# Designing a minibinder for the ATP synthase epsilon chain

A tryptophan sits on a loop of the ATP synthase epsilon chain, beside strands that carry hydrophobic side chains and an aspartate. This surface is the target for an 80-residue helical minibinder.

Target sequence: MKRAMAKSFKLEVITPERLFYEGEVEMVIVRTKLGYEGFMADHAWAVKLLDTGILRIKEAGAKDFKIASITGGFIDVADMVVVFTDAAEWPEEIDVERQKRKIKEAEERIKRAKQGTSELQLAQISLNKALNRMKVRSYYENRK

Starting binder: MPRPGGTRRERRRERRLRRLKRQILEVIARYFAVKAAIEELEARGLGDSEEAKRLRAELDELEEKLSELAAEQGAVQAEE

Modelled complex:
Amino acid sequence: MKRAMAKSFKLEVITPERLFYEGEVEMVIVRTKLGYEGFMADHAWAVKLLDTGILRIKEAGAKDFKIASITGGFIDVADMVVVFTDAAEWPEEIDVERQKRKIKEAEERIKRAKQGTSELQLAQISLNKALNRMKVRSYYENRK
Amino acid sequence: MPRPGGTRRERRRERRLRRLKRQILEVIARYFAVKAAIEELEARGLGDSEEAKRLRAELDELEEKLSELAAEQGAVQAEE
Repeated sequence: MKRAMAKSFKLEVITPERLFYEGEVEMVIVRTKLGYEGFMADHAWAVKLLDTGILRIKEAGAKDFKIASITGGFIDVADMVVVFTDAAEWPEEIDVERQKRKIKEAEERIKRAKQGTSELQLAQISLNKALNRMKVRSYYENRK
Repeated sequence: MPRPGGTRRERRRERRLRRLKRQILEVIARYFAVKAAIEELEARGLGDSEEAKRLRAELDELEEKLSELAAEQGAVQAEE
């Protein structure tokens, strides 16, 4: 089945450790401070700070989105689009047992932490990262 | 008289957007440098130190500045 043609653009996703993704895409969806936002070829120039969330990529000509976990960063939208993130993982890279342990540990830290402390904020951040990774893994398993 | 790159108004707006983008990227670079410094202190057990508190206050200021710059970016783009 032939899809309607859509404009594409080059996307790079970069971490300190590697070039996580490079390709021609029709859309990328990331979580900004305002929520999930989609960017397409005709998007105006922008730079935005990102929250931990699910990265969704619709490759040129594809029917479905590829998904990954990213942990904050920023997106630079110009003629090409670059996502810089502290960490990025494909679903198959996510170690479920490690993330379950991180969730449990973060929940215990939250129970013990005092309101308004850095310890509470750090525990909440750790929990959010681990939950995001588990969500990405779950979507991958459910699509099979 | 046709000109590449649009009208004088469009060229002025484009220059404003480029300057604004540089400012935003500069603030983002500082934001991540401060964030990395906080993470290093936390790894050393110094997350509630006075230095960590000062760095977190700087992160808050940087986030406010990013919000202001983002609003300005949106306003400049809306002048089309």

All structures and binding effects here are computed, and none is measured.

At the start, the binder's first helix lays Ile24, Ile28, Tyr31 and Phe32 across target Val47, Leu49, Gly73 and Phe74. Binder Lys21 forms a salt bridge with target Asp76, and binder Glu42 meets target Leu122. From the second helix, Gln77 hydrogen-bonds to the backbone of target Trp45. Each mutant is made from, and compared with, the best design so far.

## 1. What does Leu25Met do in the first helix?

Result: The mutant underperforms in silico and is set aside. Binder Leu25 only grazes target Val47 and Phe74, yet with methionine the binder has no reliable placement. Such light contacts do not explain the loss.

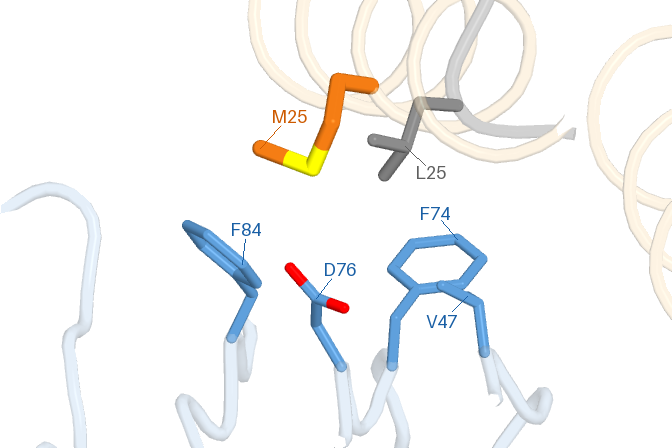
Leu25Met near target Val47, Phe74, Asp76 and Phe84, with the old side chain gray, the new one orange and target residues blue. The close-ups each come from a single predicted structure, whose polar contacts are dashed; the text goes by what most predictions agree on, which may be fewer bonds.

## 2. How does Gln73Arg fare in the second helix?

Result: It brings a large predicted gain and is carried forward. The glutamine merely brushes target Trp45, Ala46 and Val47, whereas arginine lies against Trp45 and forms a salt bridge with Asp76. A long side chain with a positive tip probably suits this pairing of ring and acid.

The binder also shifts, bringing its Phe32 onto target Phe84, Leu66 onto Val47 and Gln77 against Trp45. Binder Tyr31 leaves target Leu49.

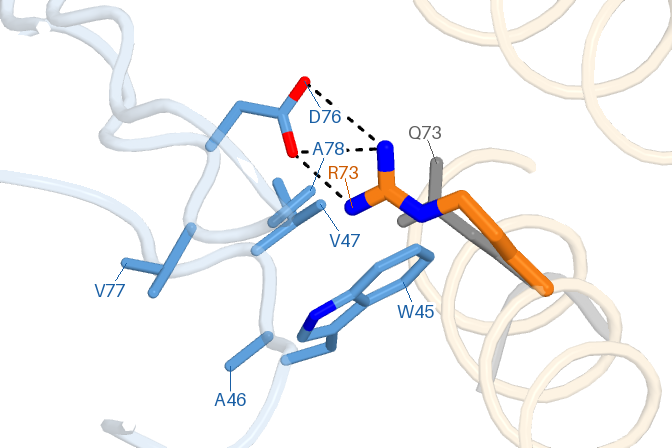
Gln73Arg near target Trp45 and Asp76, with the old binder laid onto the new pose.

## 3. What follows from Leu17Ile?

Result: The replacement is expected to reduce affinity and is dropped. In the first helix, isoleucine makes fuller contact with target Trp45 than leucine does, so the contacts do not account for the loss. Its branch near the backbone may suit the helix less well.

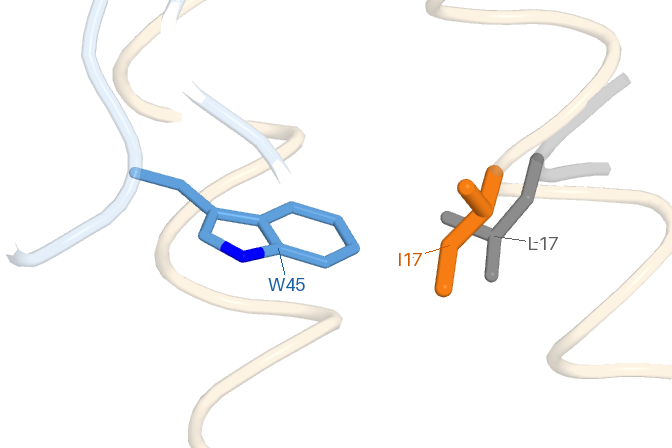
Leu17Ile beside target Trp45.

## 4. How do Tyr31Trp/Ala70Gly act together?

Result: This mutant outperforms the best design so far in silico, and both replacements stay. Binder Tyr31 rests on target Phe74, while tryptophan also covers Leu49 and Gly73. In the second helix, glycine loosens the alanine's contact with target Val47. The broader ring plausibly fits the space over the target's glycine, but neither replacement is tested alone.

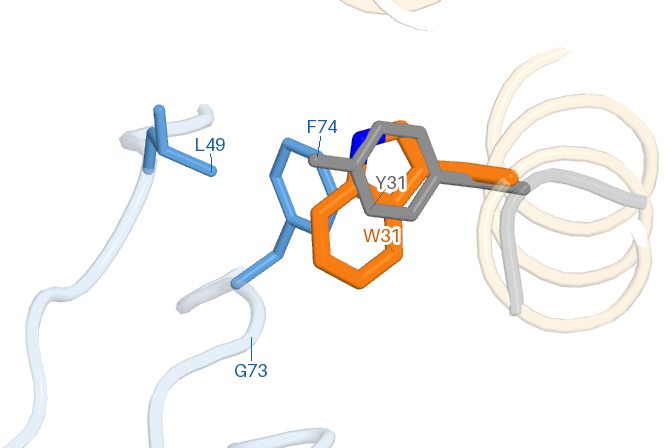
Tyr31Trp with target Leu49, Gly73 and Phe74.

## 5. What happens with Lys21Arg/Phe32Ile?

Result: The predicted loss is large, and the pair is discarded. Binder Lys21 by now only skims target Asp76, and arginine finds no lasting partner. Binder Phe32 lies on target Phe84, Thr85 and Asp86, but isoleucine meets Pro16 instead.

Binder Leu25 and Ile28 lose contacts with target Phe84 and Phe74, and Asp48 loses its hydrogen bond to the target's Ser118 backbone, although binder Glu63 gains Phe74. Removing the ring may unseat the first helix, with the arginine's share unknown.

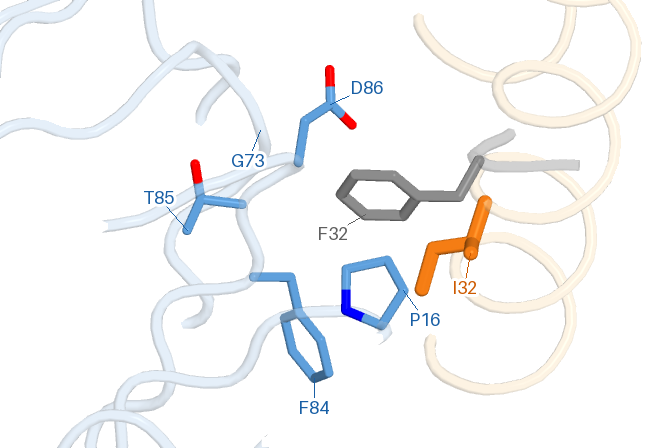
Phe32Ile near target Pro16, Phe84, Thr85 and Asp86.

## 6. What is the effect of Trp31Lys/Asp48Gln?

Result: The mutant underperforms by a wide margin in silico and is not kept. Its position on the target becomes uncertain. Lysine puts a charge where tryptophan covered target Leu49, Gly73 and Phe74, and glutamine replaces the loop aspartate that hydrogen-bonded to target Ser118. Either could be responsible.

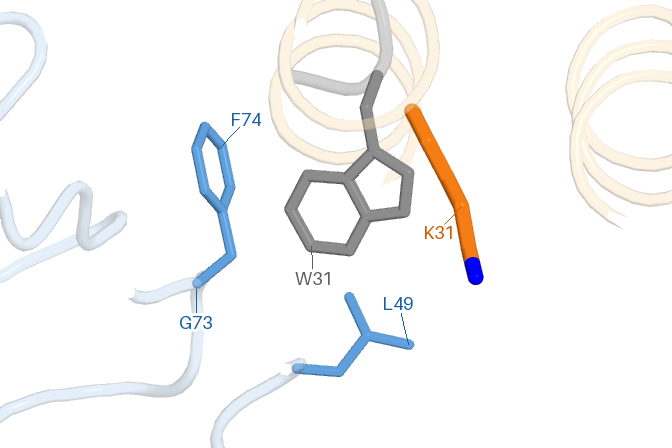
Trp31Lys with target Leu49, Gly73 and Phe74.

## 7. How does Gln77Leu compare?

Result: It is expected to reduce affinity sharply, so glutamine stays. Both side chains touch target Trp45, though binder Leu17 loses that contact in the mutant. The contacts explain little, but the outcome suggests that hydrophobicity alone is not enough here.

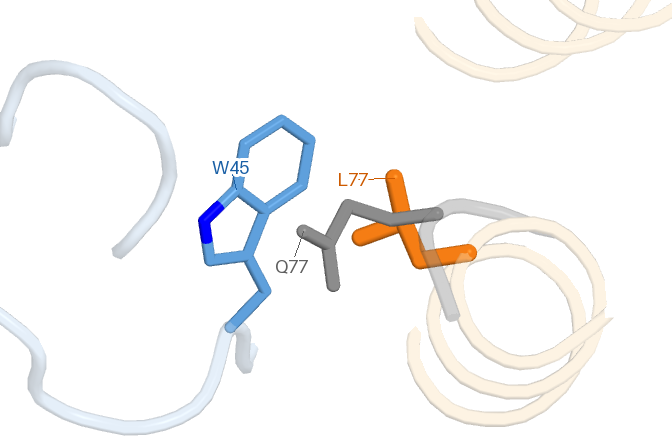
Gln77Leu beside target Trp45.

## 8. What comes of Arg73Phe?

Result: A large predicted loss leaves arginine in place. The mutant has no dependable binding arrangement. Phenylalanine could in principle stack with target Trp45, but it cannot replace the salt bridge to Asp76, which is a likely cause.

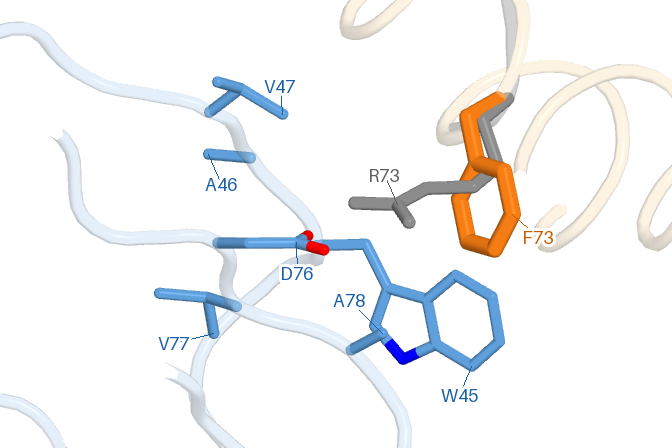
Arg73Phe near target Trp45 and Asp76, with the mutant laid onto the earlier design's pose.

## 9. Does Glu42Asp make a difference?

Result: Predicted binding is about the same, and glutamate is retained. The shorter acid still reaches target Leu122 from the first helix, while binder Leu17 slips off target Trp45. Either length appears acceptable.

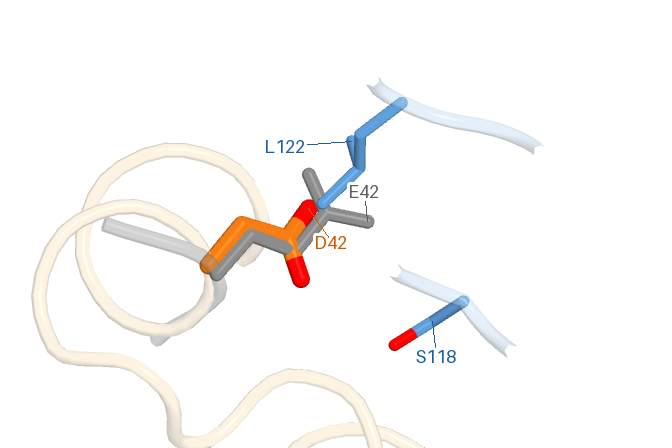
Glu42Asp near target Ser118 and Leu122.

## 10. How does Gly74Ala/Gln77His fare?

Result: The pair is expected to enhance affinity and joins the design. Binder Gly74 has no consistent contact, whereas alanine's methyl group meets target Trp45. Histidine keeps the glutamine's contact with that tryptophan, using a flat, polar ring. Alanine also generally favors helices more than glycine does, but the credit cannot be divided.

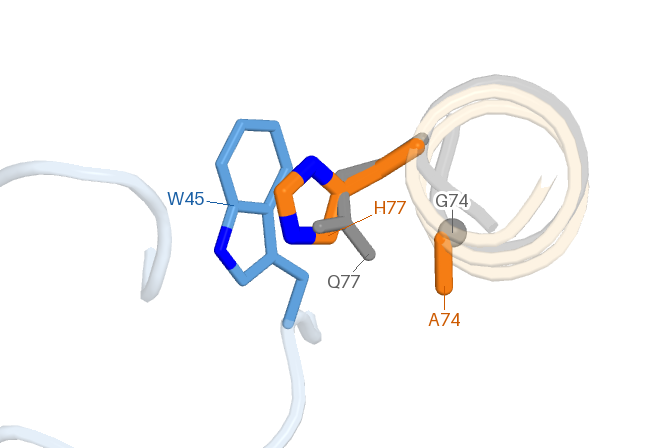
Gly74Ala/Gln77His beside target Trp45.

## 11. What does Ile24Tyr/Leu66Trp do?

Result: It underperforms severely in silico and is abandoned. Binder Ile24 and Leu66 sit against target Val47 and Phe74, respectively. With large rings at both positions, no convincing complex emerges, perhaps because one or both crowd the target's strands.

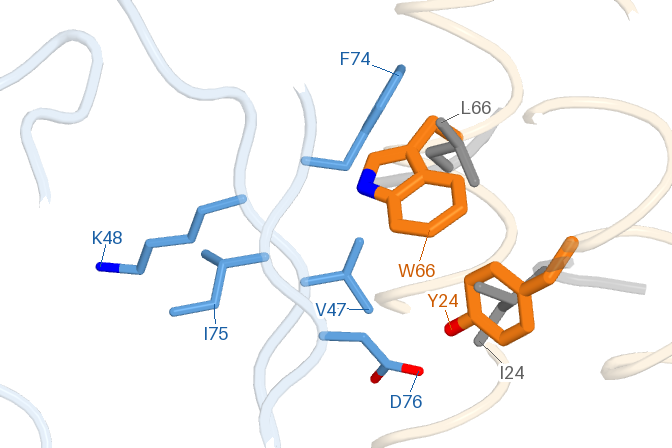
Ile24Tyr/Leu66Trp near target Val47, Phe74 and Asp76.

## 12. What about Glu63Asp/Leu66Gln?

Result: These second-helix replacements give a predicted loss and are not adopted. Glutamate rests on target Leu49, but aspartate only grazes Leu49 and Phe74. Glutamine keeps leucine's contact with target Phe74 and adds Val47, placing a polar amide against hydrophobic groups, which may be costly. Elsewhere, binder Trp31 regains target Leu49, a contact that comes and goes, and binder Lys35 loses contact with target Asp86.

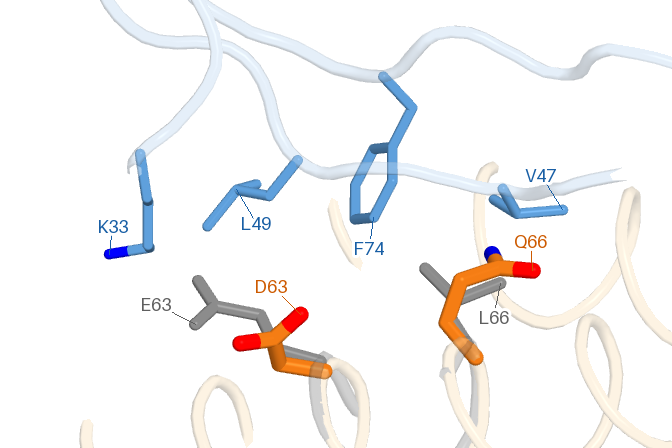
Glu63Asp/Leu66Gln near target Val47, Leu49 and Phe74.

## 13. How does Asp48Glu/Arg73Ser perform?

Result: Affinity is expected to fall steeply, and neither replacement is kept. Glutamate preserves the hydrogen bond to the target's Ser118 backbone. Serine, however, scarcely reaches target Trp45 and gives up the Asp76 salt bridge. Together with Arg73Phe, this points to the missing arginine as the likelier cause.

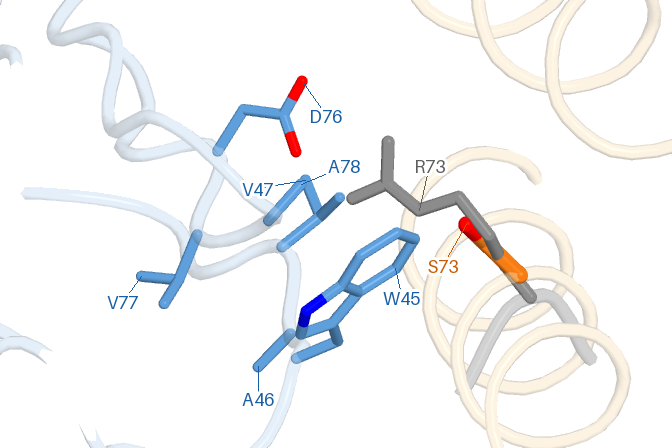
Arg73Ser near target Trp45 and Asp76.

## 14. What changes with Asp48Leu/Leu66Met?

Result: The mutant underperforms in silico and goes no further. Leucine in the binder's loop trades the hydrogen bond to target Ser118 for contact with Glu119, and methionine touches target Val47 as well as Phe74. Binder Trp31 and Phe32 pick up target Asp86 and Pro16, while Ile24 and Glu42 lose target Val47 and Leu122. The lost hydrogen bond may contribute, but its effect is not isolated.

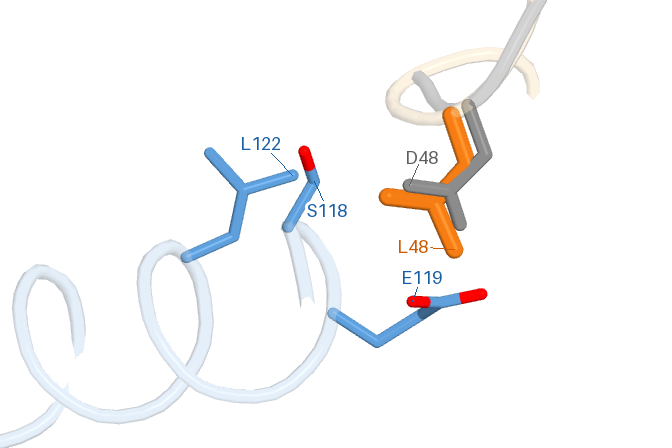
Asp48Leu near target Ser118, Glu119 and Leu122, with the old binder laid onto the new pose.

## 15. Where does Ile24Asn/His77Tyr lead?

Result: It leads to a large predicted loss and is dropped. The binder no longer settles in a well-defined position. Asparagine offers a polar group where isoleucine met target Val47, and tyrosine is bulkier than the histidine beside target Trp45. Either might disturb the fit.

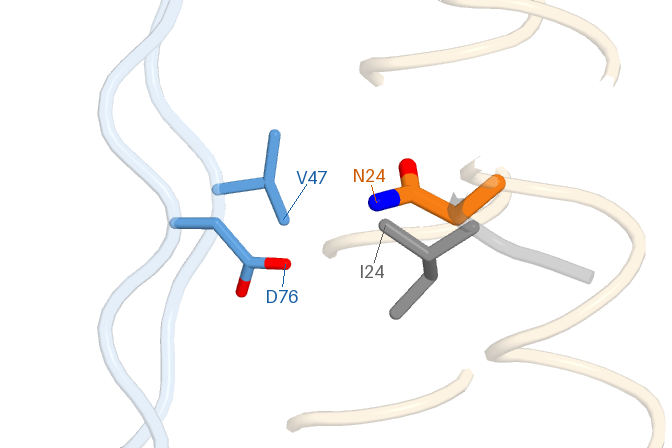
Ile24Asn near target Val47 and Asp76.

## 16. What is the outcome of Gly70Tyr/Ala74Leu?

Result: The pair is expected to reduce affinity greatly and is discarded. Binder Gly70 lies just within reach of target Val47, and binder Ala74 is against target Trp45. Enlarging both leaves no trustworthy placement, suggesting that the second helix has little room here.

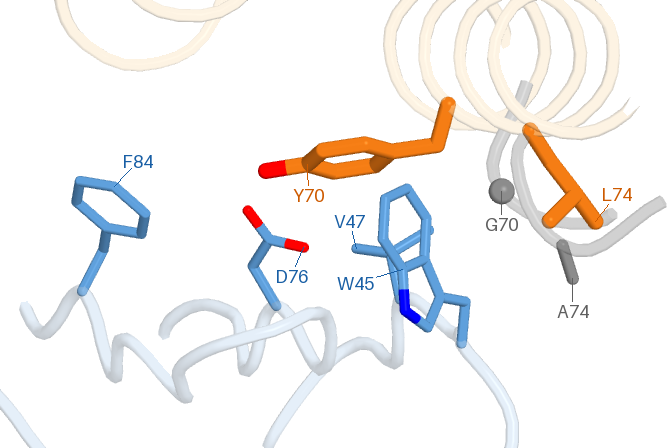
Gly70Tyr/Ala74Leu near target Trp45, Val47, Asp76 and Phe84.

## 17. How does Ile24Phe fare alone?

Result: It underperforms heavily in silico, so isoleucine remains. The ring keeps contact with target Val47 and reaches Asp76. Meanwhile, binder Phe32 exchanges target Asp86 for Pro16, and binder Asp48 loses its bond to the target's Ser118 backbone. The extra bulk may disturb contacts far along the binder.

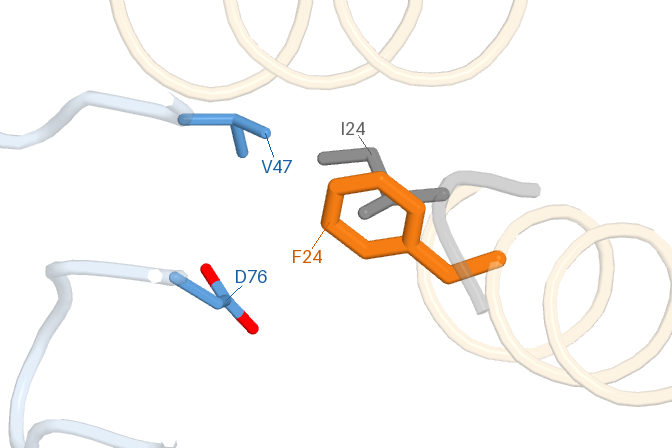
Ile24Phe with target Val47 and Asp76.

## 18. What does Leu66Ala do?

Result: It yields a predicted gain and is kept. Alanine still touches target Phe74, and binder Trp31 recovers its contact with target Leu49. A small side chain may let the helices settle more comfortably, consistent with the losses in mutants carrying tryptophan, glutamine or methionine here, although each had a second replacement.

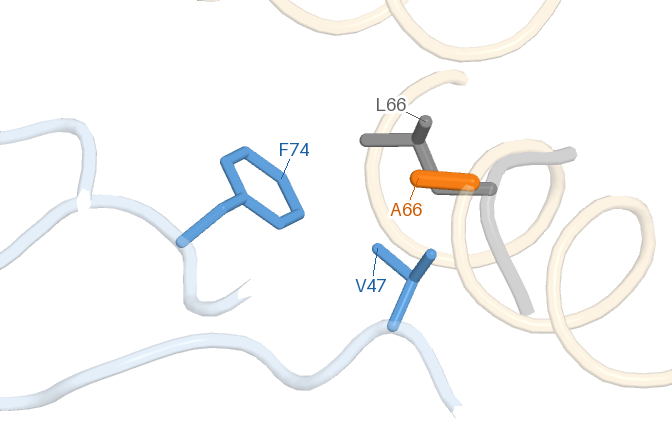
Leu66Ala with target Val47 and Phe74.

## The final design

The best design overall carries Tyr31Trp/Leu66Ala/Ala70Gly/Gln73Arg/Gly74Ala/Gln77His. It far outperforms the starting binder in silico, and its interface is predicted with confidence.

Final binder: MPRPGGTRRERRRERRLRRLKRQILEVIARWFAVKAAIEELEARGLGDSEEAKRLRAELDELEEKASELGAERAAVHAEE

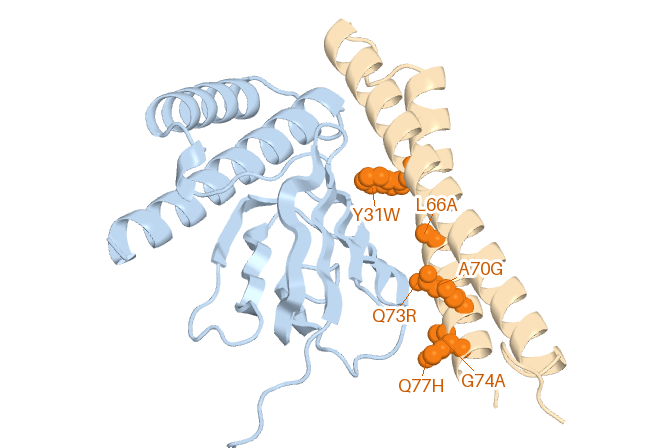
The final complex, with the target pale blue, the binder pale orange and side chains that differ from the start as orange spheres.

## What does this target want from a binder?

The predictions most clearly favor arginine at binder position 73, lying against target Trp45 and pairing with Asp76. Ala74 and His77, introduced together, complete the contacts around that tryptophan.

In the first helix, the favored designs keep aliphatic Ile24, Leu25 and Ile28 against target Val47, Phe74 and Phe84. Aromatic Trp31 and Phe32 cover the surface from target Leu49 to Asp86. In the second helix, small residues are favored at 66, 70 and 74, with direct evidence only for Ala66.

At the edges, the final model has binder Asp48 hydrogen-bonded to target Ser118, Glu63 against target Leu49 and Lys35 paired with target Asp86. Binder position 42 accepts either acid. Binder Glu39 lies near the like-charged target Asp86, a possible repulsion that remains untested.

The predictions argue against removing Arg73, or placing isoleucine at 17, phenylalanine at 24, methionine at 25 or leucine at 77. Paired replacements also caution against giving up the rings at 31 and 32 or adding bulk at 66, 70 and 74.